# Designing a nanobody against Cas6

The target is the CRISPR-associated endoribonuclease Cas6 from Clostridioides difficile.

Target sequence: MHKEHEIKENGVIFKTMSPIIVKNKEGKYLDVEDSNYIECLNYIANLTLESIRGSGLRKPLEFIPLNFKKRVLKEKIRGFKEREFYYINAYAGTFFLKGDMEDLNALYKMGIGYRRTENAGMVDILK

Starting nanobody, numbered sequentially along the chain: QVQLQESGGGLVQAGGSLRLTCALSERISFFLALGWFRQPPGKEREFVASLEVYYDITHYTDSVKGRFTISRDNAENTLYLQMNSLKTEDTAVYYCAAANSRRPYDPSKYQYWGQGTQVTVSS

Predicted starting complex, target first:
């Protein structure tokens, strides 16, 4: 299985392979309609890229949802009784992402948003 | 591309005040860090102050603590350095800088730089 696709333009249509999670500095899991969604998406992308290559985004990301739907995730609180859960607003589907070609390729490889180590935010190129 | 432009430098008597302004061509929220550095005559560029943008955490070199204040105005896309109780040792070219890195003290981690503004403090 090869991820040999390379984004050769400053824009791409992605399809989620797992839901994208975005939250703000207060810990709220954001809806795509929240006024700060794109700002917080950019912030976590900045941190993602800074962590793997020493510096974040080269240009701001522009984000346009296409068929990008809310998918509430239900998570069991570890060590709590069976009925204690919390809920995470997440999104799955298709969207357009514009930015620097190198940034887009890095995000394609690393995923987008929070909890990527738990396989959230994995994407594939739809074109 | 991202451009930074300082203004507000000049000649001031010791004990006086100046306010430096840095205009950015990109939204402040895009950057992880903003900073002020200075180059005294015949010396290397040195750290003055920085701001970690997301959590609004400020850092200062010891010689300016209590005298200088870094701040920003997101709506005007502007970074400030308020300099009070100026000393002749503060004479330098002052630079604003921006970074997408969480190393606020290290000038090698700042990707974007202004052209500099001269501050001269006379005795």

All structures and binding outcomes here are computed predictions, not measurements.

## 1. F30Y + Y55G

The starting nanobody is the first template. Its CDR1 residue F30 packs against target L57, K59 and P60 and makes a backbone hydrogen bond to N46, while Y55 in CDR2 rests on target K25. What happens when one ring gains a hydroxyl and the other disappears?

Result: The pair is predicted to impair binding severely. No reliable pose emerges, so either mutation could be responsible.

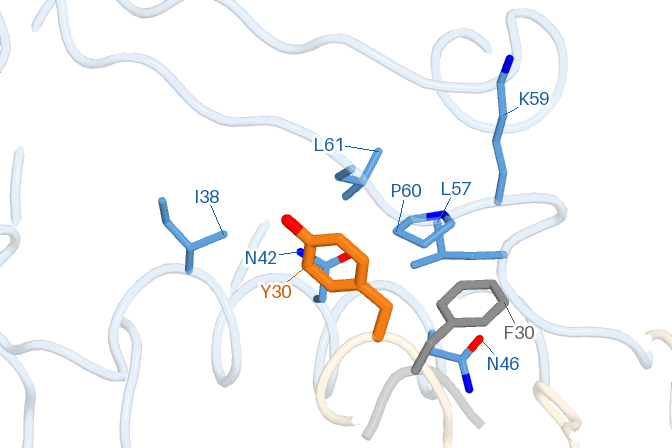
F30Y near target N46, L57, K59 and P60, with the old side chain gray, the new one orange and target residues blue. Here and below, any dashes link polar atoms that lie close in one sampled model; the text goes by what most predictions agree on, which may be fewer bonds.

## 2. F30I + Y54R

Binder Y54 in CDR2 packs on target K25 and Y43 and hydrogen-bonds with K25. Can arginine replace it while isoleucine takes F30's place beside target P60?

Result: Predicted binding falls sharply, and the model cannot place the nanobody confidently. Two rings are gone, and their contributions cannot be separated.

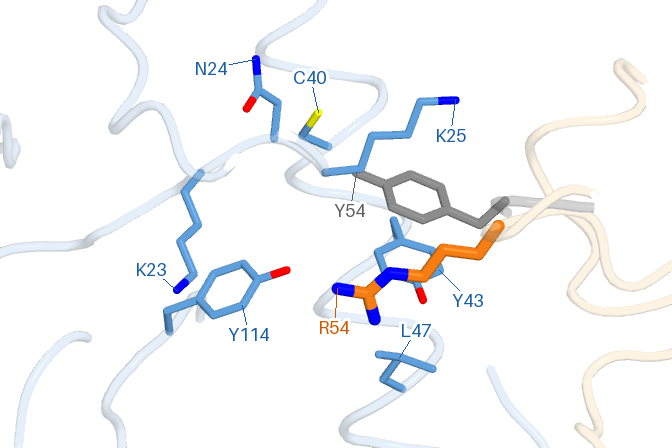
Y54R, laid onto the template's pose, near target K25 and Y43.

## 3. F30I + Y54N

What if the same isoleucine comes with a small, polar asparagine replacing Y54 against target K25 and Y43?

Result: This too is predicted to impair binding greatly, with no dependable pose. Suspicion falls on the shared F30I, since isoleucine may not cover the patch as a flat ring does.

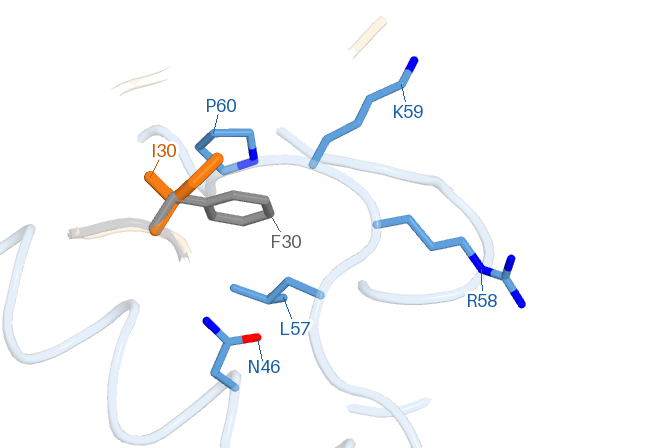
F30I, laid onto the template's pose, near target L57, K59 and P60.

## 4. Y54R + Q111F

Binder Q111 in CDR3 only grazes target S55. How does phenylalanine fare there, with arginine replacing Y54 beside target K25?

Result: The candidate is predicted to improve binding and becomes the template. R54 loses the hydrogen bonds but still packs on target K25 and Y43, while F111 settles against S55. The added packing may help, though neither mutation is isolated. Arginine can evidently be accommodated, which points further toward F30I in candidate 2.

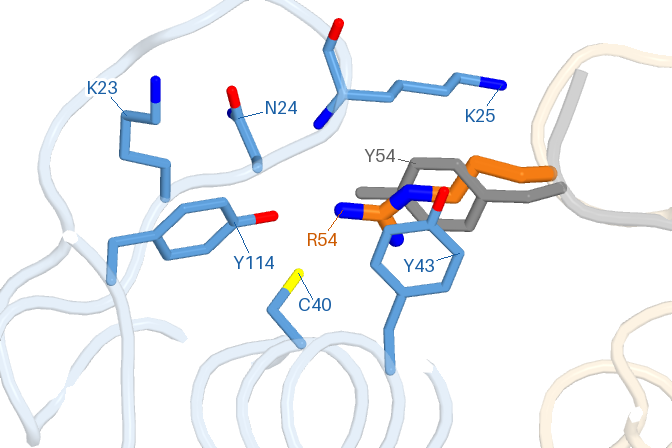
Y54R near target K23, K25 and Y43.

## 5. S29Y + F30Y

In CDR1, S29 touches target E39, and F30 lies against L57, K59 and P60. Do two tyrosines suit this stretch?

Result: A large loss of binding is predicted. Y29 still touches target E39, and Y30 keeps N46 and P60 but trades L57 and K59 for N42. Binder R102 stops packing on target E50, although R54 and S101 gain hydrogen bonds to K23 and E50, respectively. The hydroxyl may push the ring at 30 off its nonpolar seat.

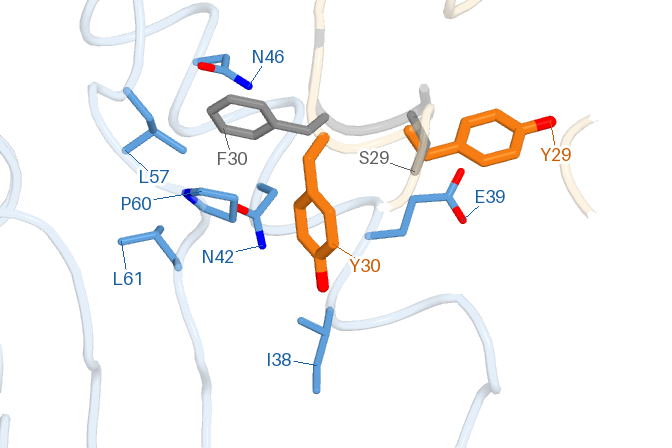
S29Y + F30Y near target E39, N42, N46 and P60.

## 6. R54M + N100H

Binder R54 packs on target K25 and Y43. N100 in CDR3 hydrogen-bonds to target N46 and the backbones of G56 and L57. Can methionine and histidine do these jobs?

Result: The pair is predicted to impair binding heavily, leaving no trustworthy pose. Histidine may not fit the network made by asparagine's compact amide, but R54M could also contribute.

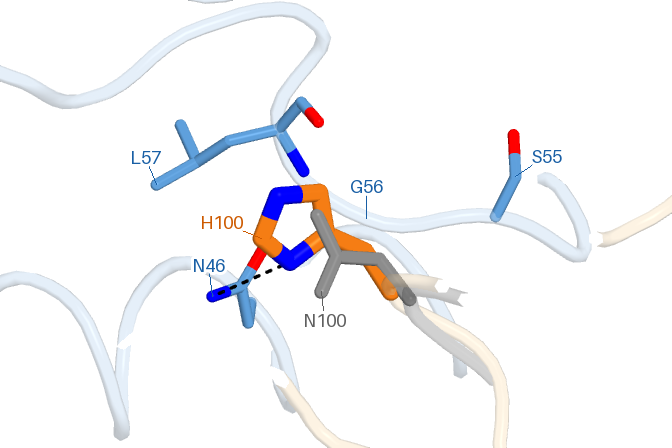
N100H near target N46, G56 and L57.

## 7. K109S + Y112F

In CDR3, K109 brushes target G54, and Y112 hydrogen-bonds to the backbone of target R58. What follows from shortening one and removing the other's hydroxyl?

Result: Predicted binding is essentially unchanged, and the template stays. S109 has no steady contact, F112 packs on target R58, and binder R103 gains a hydrogen bond to the G54 backbone. These gains may offset the lost bond.

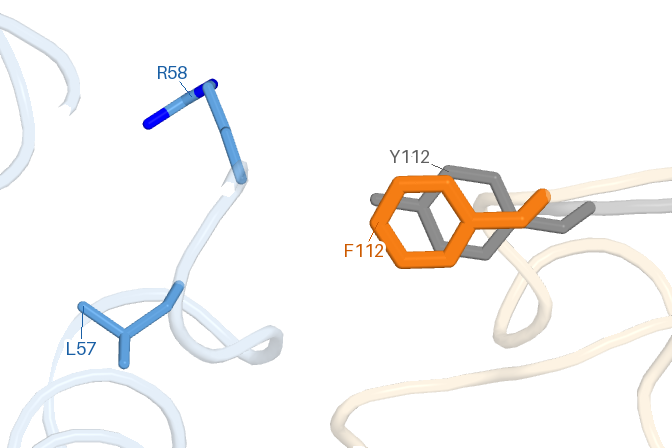
Y112F beside target L57 and R58.

## 8. S29I + Y112F

Suppose Y112 again gives up its bond to target R58, while isoleucine replaces S29 against target E39. What then?

Result: Binding is predicted to hold about level, so neither mutation is kept. I29 maintains the contact with target E39, and F112 only skims L57 and R58. The hydroxyl at 112 appears dispensable.

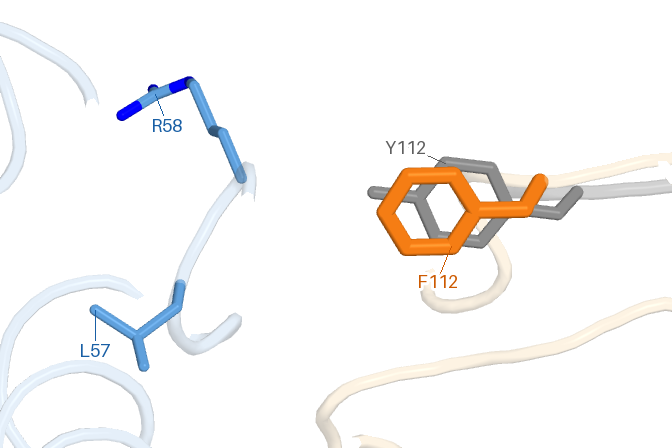
Y112F beside target L57 and R58.

## 9. S29H + S101K

Binder S29 meets target E39, and S101 in CDR3 lightly touches target E50 and G54. Are histidine and lysine good neighbours for these glutamates?

Result: The mutations are predicted to impair binding substantially. H29 packs on target E39, while K101 packs on E50 and hydrogen-bonds to the G54 backbone, with no salt bridge. These contacts do not explain the loss.

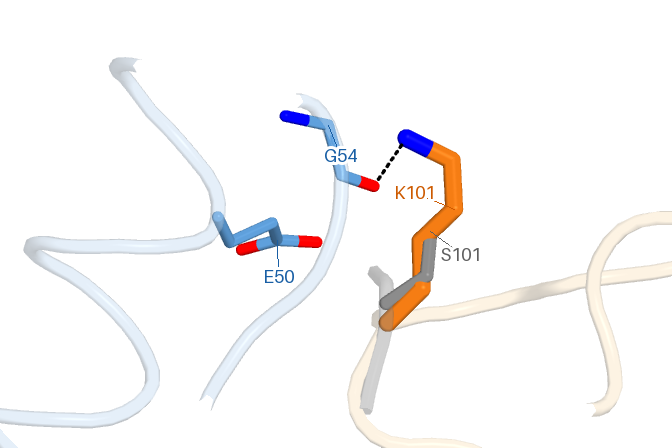
S101K near target E50 and G54.

## 10. F30R + S101Y

What if arginine replaces F30 against target L57, K59 and P60, and tyrosine replaces S101 beside target E50 and G54?

Result: Predicted binding is far weaker, and no pose is convincing. A positive charge plausibly suits this leucine, lysine and proline patch poorly, and Y101 may add to the damage.

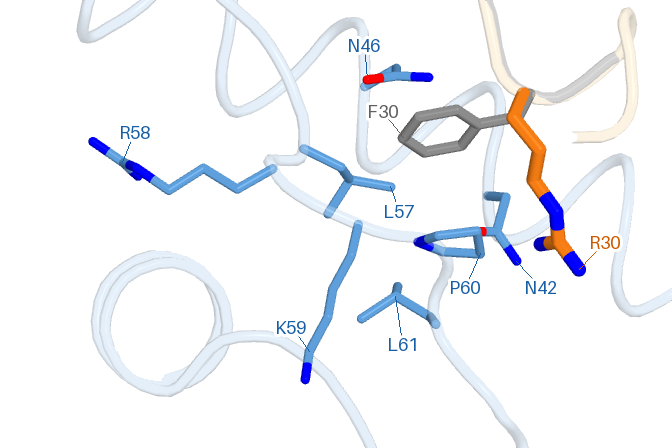
F30R, laid onto the template's pose, near target L57, K59 and P60.

## 11. F30L + F111H

Binder F30 rests on target L57, K59 and P60, and F111 on target S55. Can leucine and histidine stand in?

Result: Modelled binding drops steeply, without a reliable pose. As with isoleucine, being nonpolar may not be enough at 30, although the more polar H111 is also a suspect.

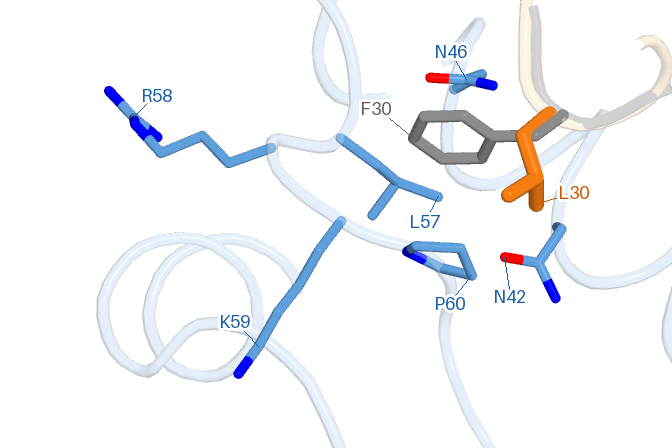
F30L near target L57, K59 and P60.

## 12. E26W + R102L

E26 in CDR1 touches target P60. R102 in CDR3 packs on target L47 and E50, forming a salt bridge and a backbone hydrogen bond with E50. What happens when both charges give way to hydrophobic side chains?

Result: The pair is predicted to improve binding and is carried forward. W26 covers target K59 and P60, L102 only grazes L47 and E50, and binder L32 gains contact with E50. Tryptophan's broad face may outweigh the lost salt bridge, though the credit cannot be divided.

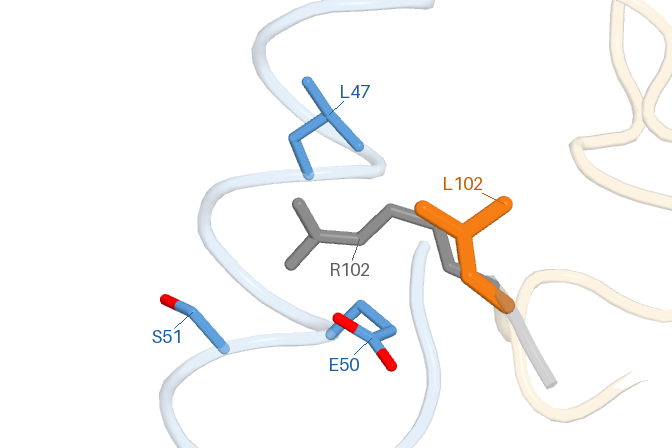
R102L near target L47, E50 and S51.

## 13. L32F + S101L

L32 in CDR1 sits against the target helix at Y43, N46, L47 and E50, while binder S101 brushes E50 and G54. Is there room for larger side chains?

Result: This candidate is predicted to impair binding severely and has no settled pose. Phenylalanine may crowd the helix, or position 101 may depend on serine.

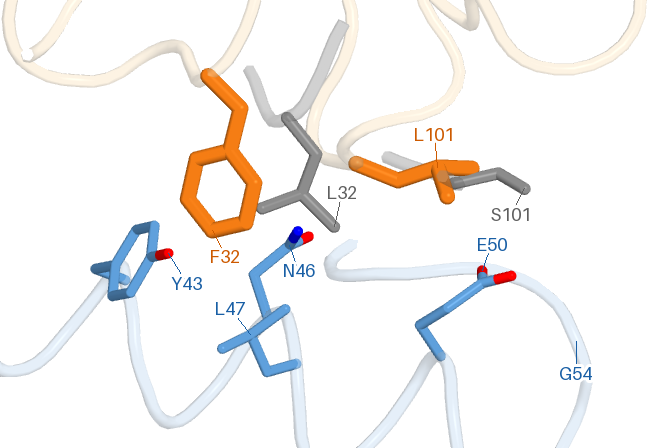
L32F + S101L near target Y43, N46, L47 and E50.

## 14. S29R + S101G

Binder S29 touches target E39, and S101 skims target E50 and G54. How do an opposite charge at the first site and glycine at the second fare?

Result: A major loss of binding is predicted. R29 forms a salt bridge with target E39, but G101 retains only a faint touch on E50, and binder L32 loses that contact. Larger and smaller replacements at 101 have all accompanied losses, so serine may help shape CDR3.

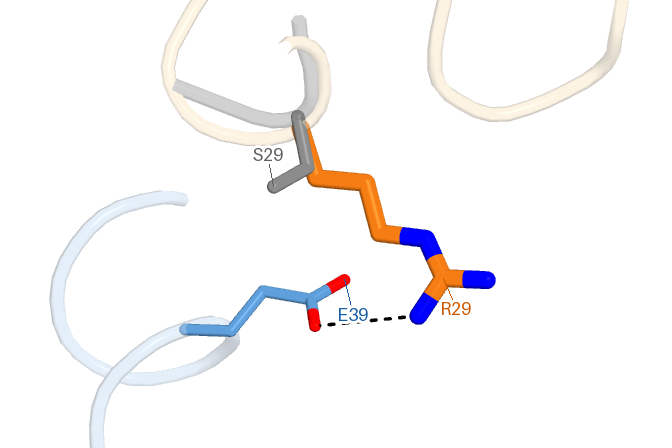
S29R beside target E39.

## 15. W26L + R54L

Binder W26 covers target K59 and P60, and R54 lies along target K25 and Y43. Does leucine serve at both sites?

Result: The exchange is predicted to impair binding greatly, and the pose becomes uncertain. Smaller side chains may give up packing at either site.

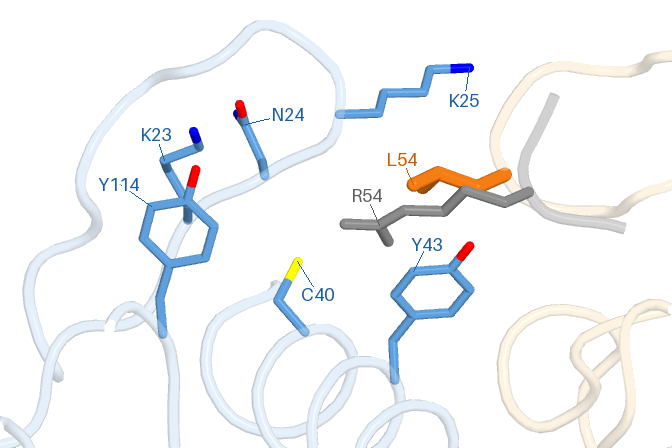
R54L near target K25 and Y43.

## 16. Y105T + F111L

In CDR3, Y105 has no steady target contact, while F111 packs on target S55. What does removing both rings do?

Result: The candidate is predicted to improve binding and becomes the template. T105 makes no lasting contact, and L111 barely reaches target S55. However, binder L102 now packs on target L47 and E50 and makes a backbone hydrogen bond to E50. The benefit may be indirect, through a better-seated CDR3.

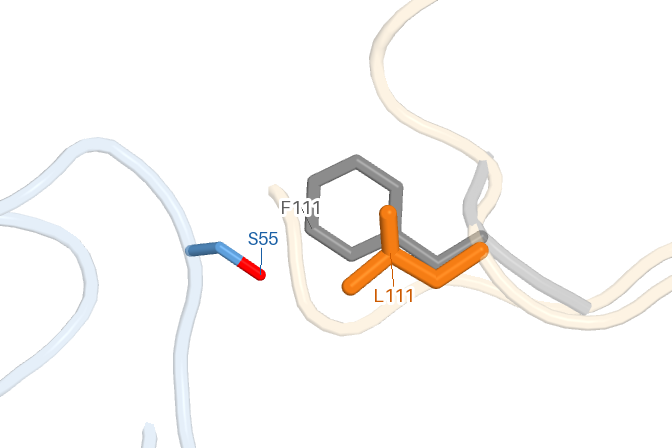
F111L beside target S55.

## 17. R54Y + L111D

Binder R54 packs on target K25 and Y43, and L111 grazes target S55. What comes of restoring the original tyrosine while adding an aspartate?

Result: Predicted binding is much poorer. Y54 recovers its hydrogen bonds with target K25, and D111 still grazes S55, so the contacts offer no explanation. Position 111 may prefer a nonpolar residue, or arginine may be the better choice at 54.

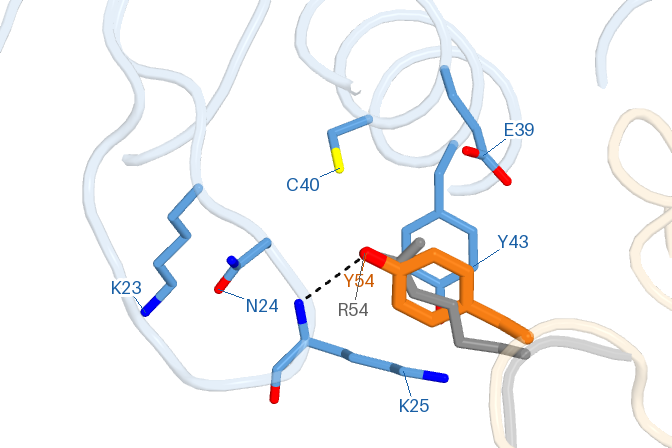
R54Y near target K25 and Y43.

## The final design

Candidate 16 is the best overall. It carries E26W + Y54R + R102L + Y105T + Q111L and is predicted to bind far better than the starting nanobody, with a confidently modelled interface.

Final sequence: QVQLQESGGGLVQAGGSLRLTCALSWRISFFLALGWFRQPPGKEREFVASLEVRYDITHYTDSVKGRFTISRDNAENTLYLQMNSLKTEDTAVYYCAAANSLRPTDPSKYLYWGQGTQVTVSS

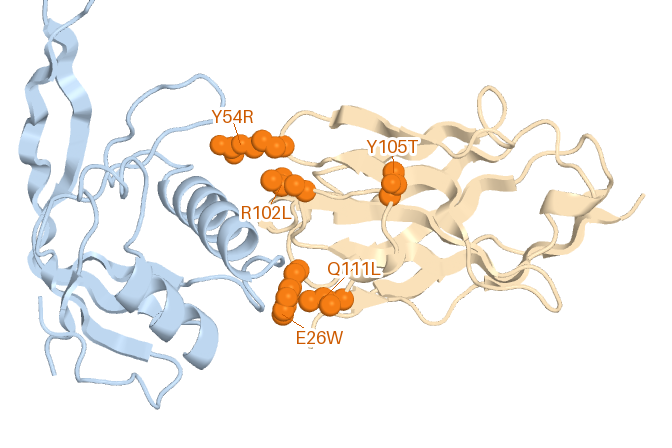
The final complex, with the target pale blue, the binder pale orange and the mutated side chains as orange spheres.

## What this target wants

Mutations came in pairs, so each preference is an inference. On the target loop from L57 to P60, the predictions favor broad aromatic packing from binder W26 and F30. Against the target helix, they favor leucines at binder positions 32 and 102, with N100 hydrogen-bonding to target N46 and the adjoining loop backbone.

Beside target K25, the favored arrangement is binder R54 with Y55. In CDR3, it includes serine at 101, threonine at 105 and a nonpolar residue at 111. Binder position 29 appears to accept serine or isoleucine, and 112 tyrosine or phenylalanine.

The predictions most consistently argue against replacing binder F30 or S101, and more tentatively against histidine or aspartate at 111. Nor do they reward polar contacts alone: candidates that gain a salt bridge or hydrogen bonds can fare much worse, while one that gives up a salt bridge improves.